# Shaping a minibinder for a GSKIP domain-containing protein

The target is a GSKIP domain-containing protein from Cyanobacteriota.

Target sequence: MLEVTTIKQTALNYLLSDLEVFPDHHHLFEVVGATCFDNNECMVNISIVGLVGKYWNVFVDSNTGEVLPGCEFNTDGQDLNEPHQYSHLPDYLNQLLDRLTAEEVIRQIRRR

Starting binder: MPKHFMLMVLETEEETGKRRLVKTLKDGIPTFEEAEAEAERAAERVFAENPGDGDPIKKVAPGNTEVRISQRLKRDGKPVVLSVVAYKVK

Modelled complex:
Amino acid sequence: MLEVTTIKQTALNYLLSDLEVFPDHHHLFEVVGATCFDNNECMVNISIVGLVGKYWNVFVDSNTGEVLPGCEFNTDGQDLNEPHQYSHLPDYLNQLLDRLTAEEVIRQIRRR
Amino acid sequence: MPKHFMLMVLETEEETGKRRLVKTLKDGIPTFEEAEAEAERAAERVFAENPGDGDPIKKVAPGNTEVRISQRLKRDGKPVVLSVVAYKVK
């Protein structure tokens, strides 16, 4: 098993690349935690500093460091349908969050 | 650390292998027997709300490290597998 710190950094780097986050804004993202399972996978929870209930889960093979397909955005706040503008975020990240939140709300409605 | 299980709902798009965590249902489940029972109850609710093709399939991993109850269905015409899983936490 790789070191947990390596697994966390691998997941974070994958997400930042996938979302095309500018290097000057990488510090806005933080690993909230990681849970490692006996099936040789770790689930890494990543959020943006200052956000509540909006996060990504990235699954990483704990032996190889390979990121499994999908770094899916989730939201569990009461404001699932509410557009948000966060003053500490650049406009493109606010626009990304609005789009991802709207897509997640549609998925949750279809599952109800 | 005492061994425990985490119960989750996962969705995998079959064509791409993309996995999505739908939600975490429960953490800290102390035994495999309880995790299995919890997974079965959760699967009944989840699959009633998300009808799919045929009967759900249950699999238990060697060493009782995982129970997975899965059903194939379509989302926007794309085949997906909806799973209720309990994973043993390391």
């Amino acid at each position: 098993m790789l070191e947990v710190t390596t697994i966390k950094q691998t997941a974070l780097n994958y997400l930042l690349s996938d979302l095309e986050v500018f290097p000057d804004h990488h510090h806005l993202f933080e690993v909230v935690g990681a849970t490692c399972f006996d099936n040789n996978e770790c689930m890494v929870n990543i959020s943006i500093v200052g956000l509540v209930g909006k996060y990504w889960n990235v699954f990483v093979d704990s032996n190889t460091g390979e990121v499994l397909p999908g770094c899916e955005f989730n939201t569990d706040g009461q404001d699932l349908n509410e557009p948000h503008q966060y003053s500490h975020l650049p406009d493109y990240l606010n626009q990304l969050l609005d789009r991802l939140t709207a897509e997640e709300v549609i998925r949750q409605i279809r599952r109800r | 650390m005492p061994k425990h299980f985490m119960l989750m709902v996962l969705e995998t798009e079959e064509e791409t292998g993309k996995r999505r965590l739908v939600k975490t249902l429960k953490d800290g489940i102390p035994t495999f027997e309880e995790a299995e029972a919890e997974a079965e109850r959760a699967a009944e609710r989840v699959f009633a709300e998300n009808p799919g093709d045929g009967d759900p399939i249950k699999k238990v991993a060697p060493g009782n490290t995982e129970v997975r109850i899965s059903q194939r269905l379509k989302r926007d015409g794309k085949p997906v597998v909806l799973s209720v899983v309990a994973y043993k936490v390391k």

Every structure here is modelled, and every effect on binding comes from computation rather than experiment.

## The contacts around target F37 and P69

Does predicted binding go down after the binder mutations M6R and L10F? In the starting design, our reference until something beats it, M6 rests against target T35 and F37, while L10 grazes target F59. Yes, it falls steeply, and the binder has no reliable placement. A charge beside the hydrophobic F37 or extra bulk at position 10 could be responsible.

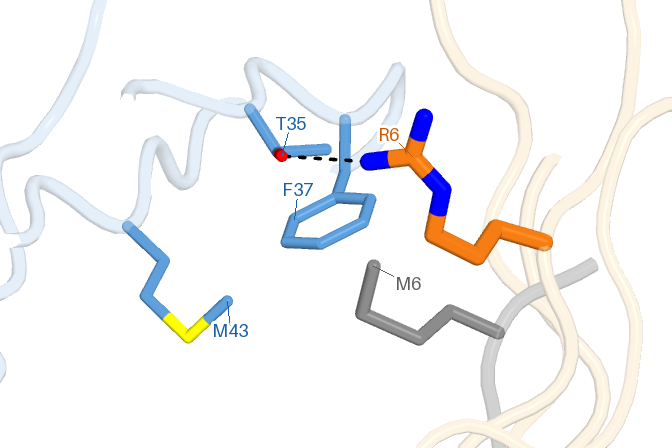
M6R near target T35, F37 and M43, with the old side chain gray, the new one orange and target residues blue. In every panel, a dashed line is a polar contact in that particular model; the text counts only contacts that most of the models share.

Does a design with L10M, R75K and V89L outperform the reference? L10 brushes target F59, R75 lies against the like-charged target R111, and V89 meets target T35 and F37. No, it is predicted to underperform, and its pose is uncertain. All three mutations preserve chemical character, which suggests that shape matters at one or more of these sites.

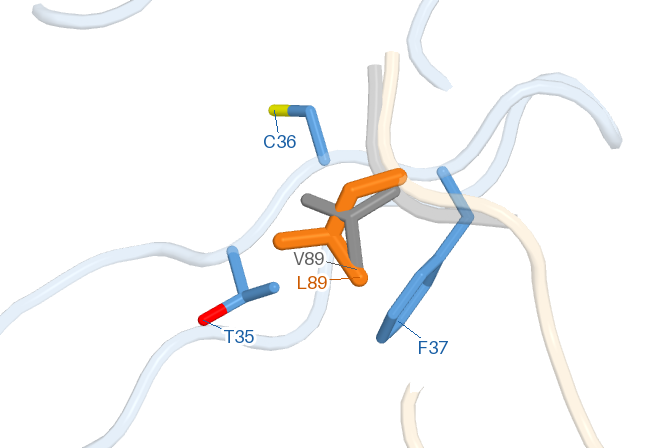
V89L beside target T35, C36 and F37.

How do M6L, G17Y and K90M change binding? M6 contacts target T35 and F37, and G17 just reaches target P69. The terminal K90 lies against target M1, C36 and F37, with a backbone hydrogen bond to C36. The mutations erode predicted binding severely. No dependable pose emerges, so we cannot tell whether the added ring or the altered packing near F37 is at fault.

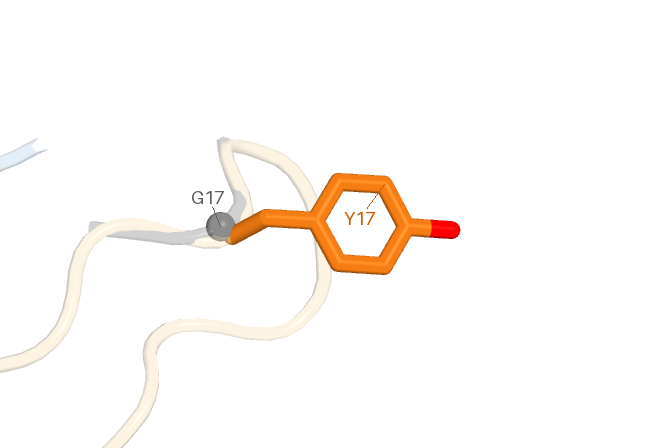
G17Y, overlaid on the reference pose, with no target residue close enough to draw.

After M8G and Y87S, does binding weaken? M8, on the binder's first strand, contacts target F37 and M43, and Y87, on its fifth, also meets F37. Yes, predicted binding drops sharply, leaving no trustworthy pose. Shrinking both side chains probably uncovers a hydrophobic patch, and glycine may also loosen the strand.

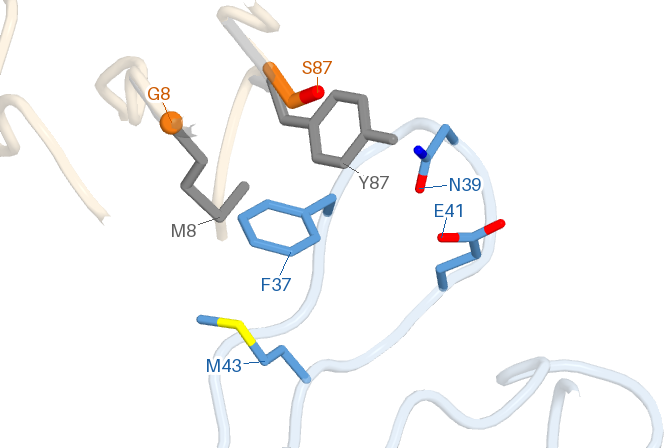
Y87S and M8G, overlaid on the reference pose, with target F37, N39, E41 and M43.

Do R19F and V22W, both on the second strand, beat the reference? R19 forms a salt bridge with target E41, leans on F59 and hydrogen-bonds to P69 through the backbone. V22 touches target R111. No, the design does far worse in prediction and cannot be placed reliably. Phenylalanine cannot replace the salt bridge, and tryptophan may be too large for valine's space.

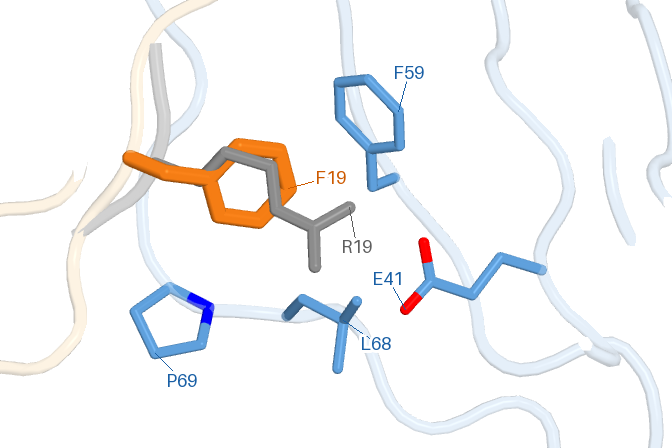
R19F, overlaid on the reference pose, with target E41, F59, L68 and P69.

What do T24I and Y87R do to binding? T24 has no lasting target contact, while Y87 sits against target F37. They leave predicted binding about as it is, and the reference stands. I24 grazes target M43, and R87 keeps the F37 contact while adding target N39 and a salt bridge to E41. Elsewhere, binder M6 gains target M43 and binder K18 loses target G70. Position 87 apparently does not need an aromatic ring.

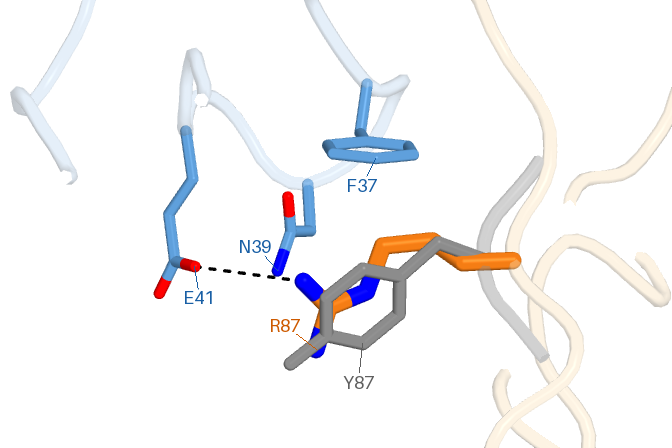
Y87R beside target F37, N39 and E41.

Does binding fall with the loop mutations T16L and K90G? T16 skims target P69, and K90 nestles against target M1, C36 and F37. Yes, modelled binding falls a long way, with no settled pose. Glycine can still make backbone hydrogen bonds, but it offers no side-chain packing and may leave the terminus too mobile. T16L may also contribute.

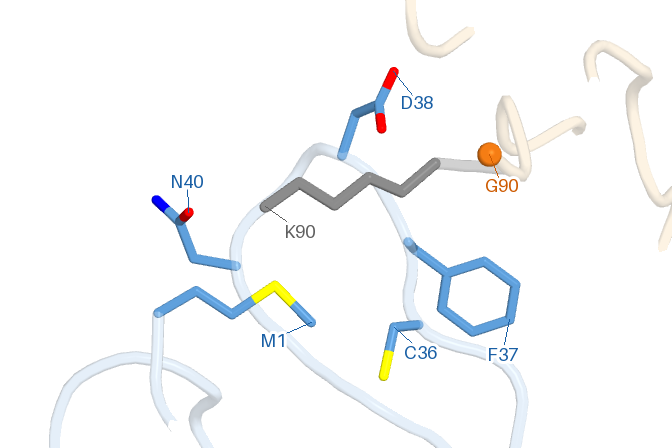
K90G with target M1, C36, F37, D38 and N40.

Can K18Q with K90H outperform the reference? K18 lies along target P69 and G70, and K90 along target M1, C36 and F37. No, predicted binding is much poorer, and the placement is doubtful. Either lysine's long, flexible chain or positive charge might be missed.

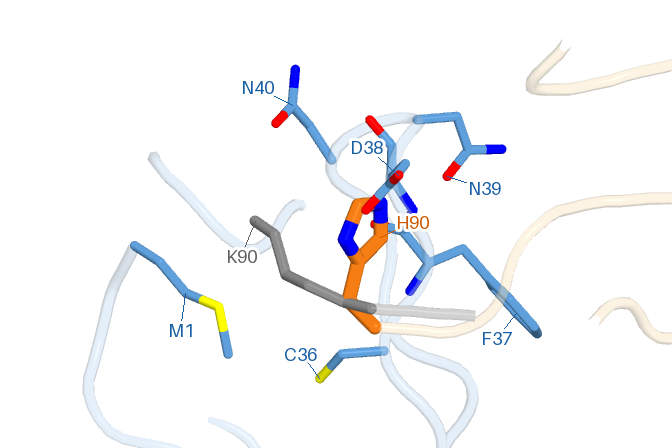
K90H, overlaid on the reference pose, with target M1, C36, F37, D38, N39 and N40.

## The second strand and the target's charged residues

How do R19P, R20Q and L21N affect binding? R19 engages target E41, F59 and P69, and L21 touches target N57. R20 contacts target E72 and R107 and pairs with E104, but its charge sits close to those of target R107 and R111. The mutations erode predicted binding heavily, and no clear pose remains. Proline is a natural suspect, since it lacks a backbone amide hydrogen and tends to disrupt strands, though it is not tested alone.

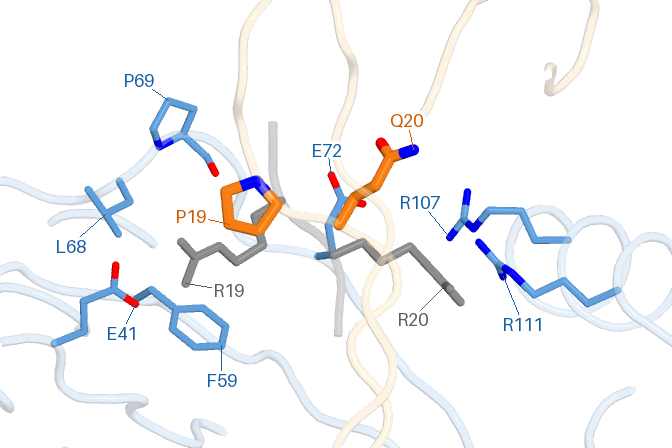
R19P and R20Q, overlaid on the reference pose, with target residues including E41, P69, E72 and R111.

After R19E, R20F and K88Y, does binding go down? R19 and R20 form salt bridges with target E41 and E104 respectively, while K88 holds target D38 through packing and a backbone hydrogen bond. Yes, computed binding goes far down, without a reliable pose. Neither salt bridge is possible now, and E19 would probably repel E41.

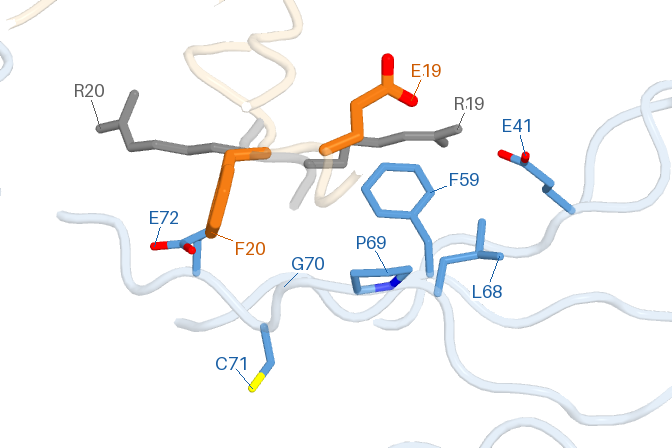
R20F and R19E, overlaid on the reference pose, with target residues including E41, F59, P69 and E72.

Does the design with R20N and K90E surpass the reference? R20 reaches target E72, E104 and R107, and K90 meets target M1, C36 and F37. No, it is predicted to fall far short, and its position is unresolved. Asparagine may be too short to reach the arginine's partners, and E90 would put a negative charge near target D38.

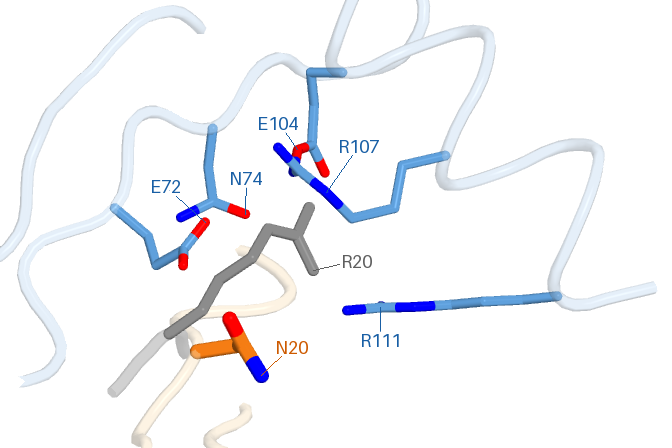
R20N among target E72, N74, E104, R107 and R111.

What happens to binding with E13D and K59E, on the first and third strands, where neither original residue steadily touches the target? Predicted binding stays about level, and neither mutation is kept. The new residues also make no steady contact, which probably explains the result, although binder L21 picks up target M43.

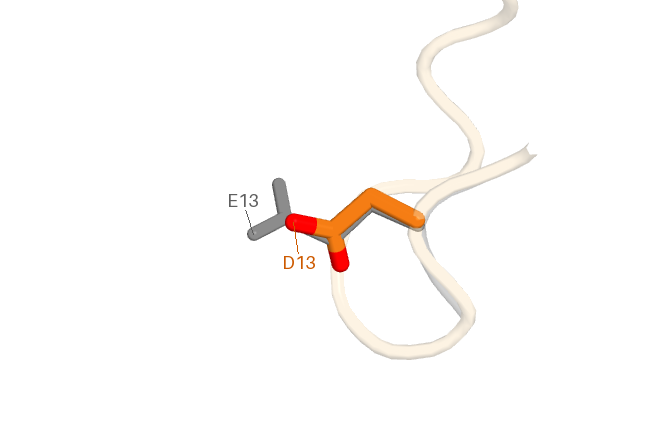
E13D, with no target residue close enough to draw.

Do G17W and V22W lower binding? G17 lightly meets target P69, and V22 rests on target R111. Yes, they lower predicted binding greatly, and the pose is unreliable. Both designs containing V22W fare badly, as do both with an aromatic residue at position 17. Crowding is plausible, but neither site is tested alone.

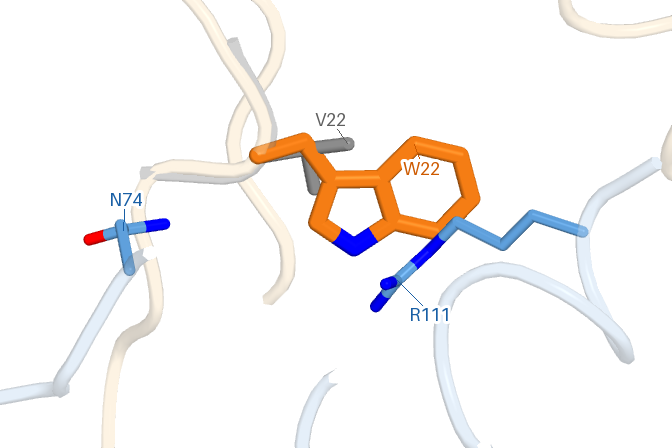
V22W, overlaid on the reference pose, with target N74 and R111.

Do E11I, V89T and K90E outperform the reference? E11 forms a salt bridge with target R111, V89 contacts target T35 and F37, and K90 contacts target M1, C36 and F37. No, they underperform by a wide predicted margin, with no convincing placement. A lost charge pair, a hydroxyl beside F37 and a reversed charge at position 90 could each carry a cost.

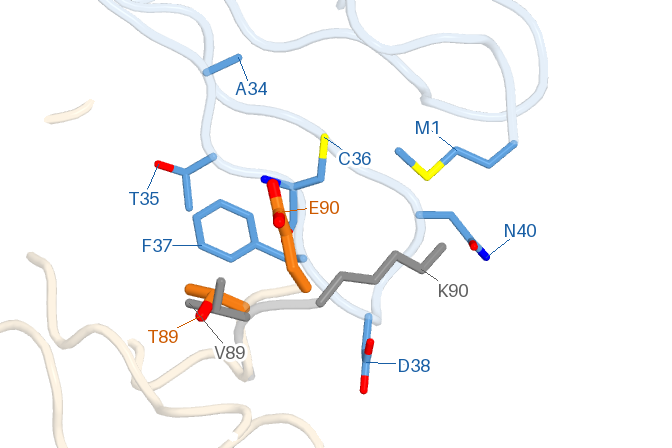
K90E and V89T, overlaid on the reference pose, with target residues including M1, T35, F37 and D38.

How does pairing R20Q with Y87S change binding? Recall that R20 pairs with target E104 close to the positive R107 and R111, while Y87 touches target F37. The pair boosts predicted binding and becomes the reference. Q20 still contacts target E72 and now hydrogen-bonds to E104 and R111, and S87 still meets F37. Binder L21 also gains target M43, and binder E66 hydrogen-bonds to target N39.

Glutamine's neutral amide both donates and accepts hydrogen bonds, so it probably suits these mixed charges without arginine's repulsion, though we cannot divide the credit. Each mutation also appears in an earlier losing design, which points suspicion at its companions there: M8G in one, R19P or L21N in the other.

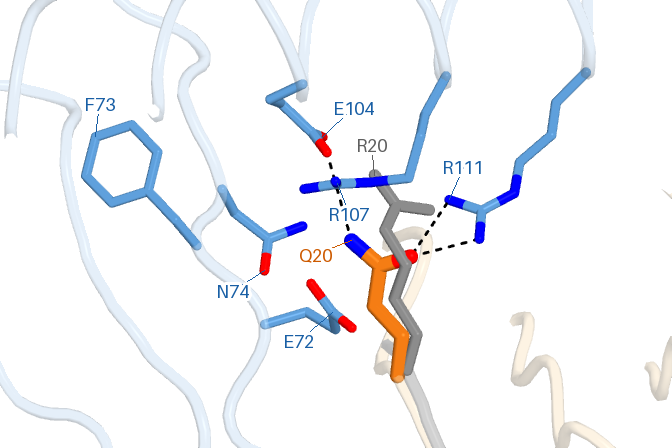
R20Q among target E72, F73, N74, E104, R107 and R111.

## The target loops at D38 and P69

Does binding go down when we add G17K and K88R? G17 scarcely reaches target P69, while K88 lies against target D38 and bonds to its backbone. No, predicted binding goes up, and this design becomes the reference. K17 rests against P69, and R88 keeps the lysine's contacts while adding a salt bridge to D38. Binder K3 and K90 also pair with D38. Better charge matching there and fuller packing at P69 may both help.

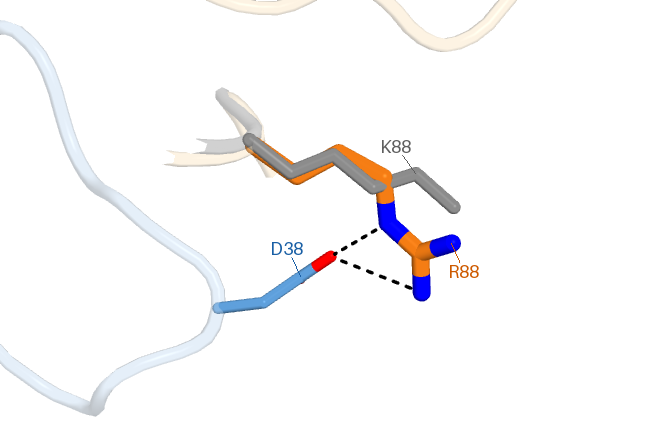
K88R beside target D38.

Do K18Y and V89N improve on this reference? K18 contacts target P69 and G70, and V89 covers target T35 and F37. No, predicted binding is far worse, and the binder shifts. Y18 keeps those contacts and adds a hydrogen bond to the backbone of target C71, but N89 only grazes target A34 and T35. Binder M6 loses T35 and F37, and the bridge from binder K3 to D38 breaks, although binder L10 and R19 gain contacts. Polar asparagine probably unsettles the packing around F37, but the tyrosine could also drive the shift.

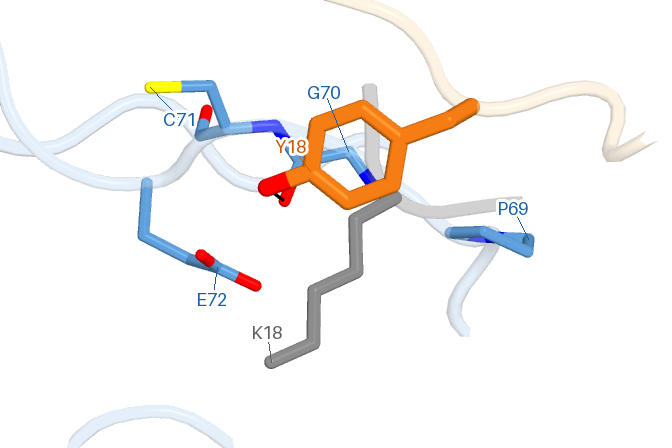
K18Y with target P69, G70, C71 and E72.

## The rim of the interface and beyond

What do E49P, K59E and V60T do to binding? E49, in a loop, brushes target R111 and R112, while K59 and V60, on the third strand, have no steady target contact. They boost predicted binding, and all three enter the reference. None of the new residues steadily touches the target, so the contacts do not explain the gain.

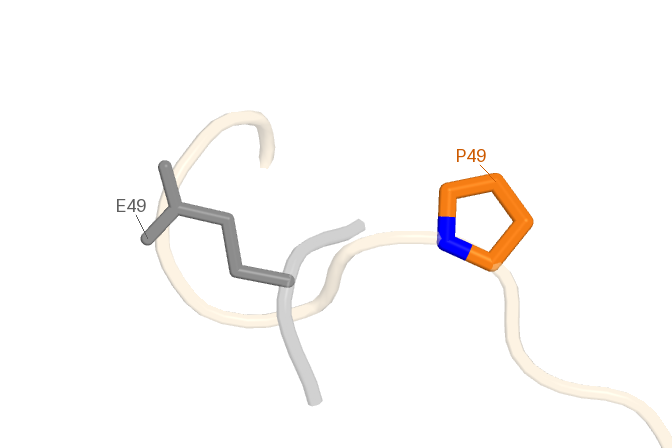
E49P, with the earlier binder overlaid on the new pose and no target residue close enough to draw.

Does binding decline after P62A and R68K? Neither P62, in a loop, nor R68, on the fourth strand, has a persistent target contact. No, predicted binding stays about level, and the reference is unchanged. The replacements make no steady contact either, which likely accounts for the tie.

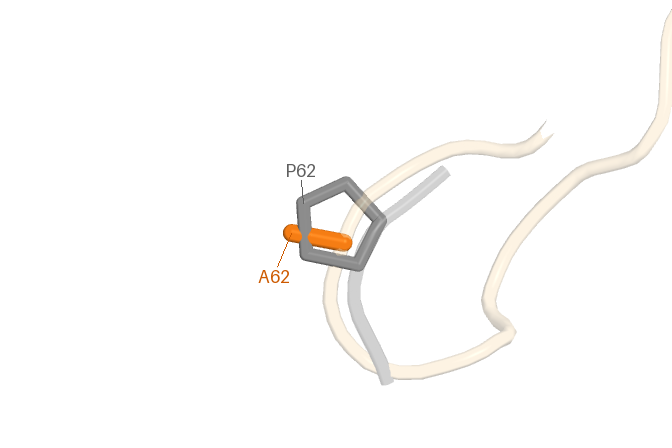
P62A, with no target residue close enough to draw.

## What this target wants from a binder

The best design carries G17K, R20Q, E49P, K59E, V60T, Y87S and K88R. It is predicted to bind far better than the start, and its interface is modelled with confidence.

Its sequence: MPKHFMLMVLETEEETKKRQLVKTLKDGIPTFEEAEAEAERAAERVFAPNPGDGDPIKETAPGNTEVRISQRLKRDGKPVVLSVVASRVK

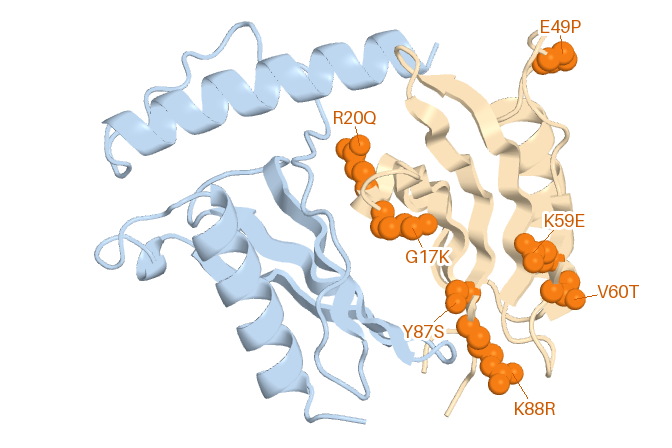
The whole final complex, with the target pale blue, the binder pale orange and side chains that differ from the start as orange spheres.

The predictions favor hydrophobic cover for target T35, F37 and M43, supplied by binder M6, M8, L21 and V89, while serine suffices at binder position 87. Alongside, they favor backbone hydrogen bonds from binder R88 and K90 to target D38 and C36, with positive charge facing D38.

On the second strand, they favor lysines at 17 and 18 against target P69, R19 paired with target E41, and a compact V22 against target R111. Neutral Q20 links target E104 and R111, while the binder's acidic E11 and D76 pair with target R111 and R110 respectively.

They disfavor designs that put charge at binder position 6, glycine at 8, aromatic bulk at 17 or 22, or a polar residue at 89, and those that replace R19 or K90. Because every design changes several residues at once, each of these cautions is an inference from mutations made together.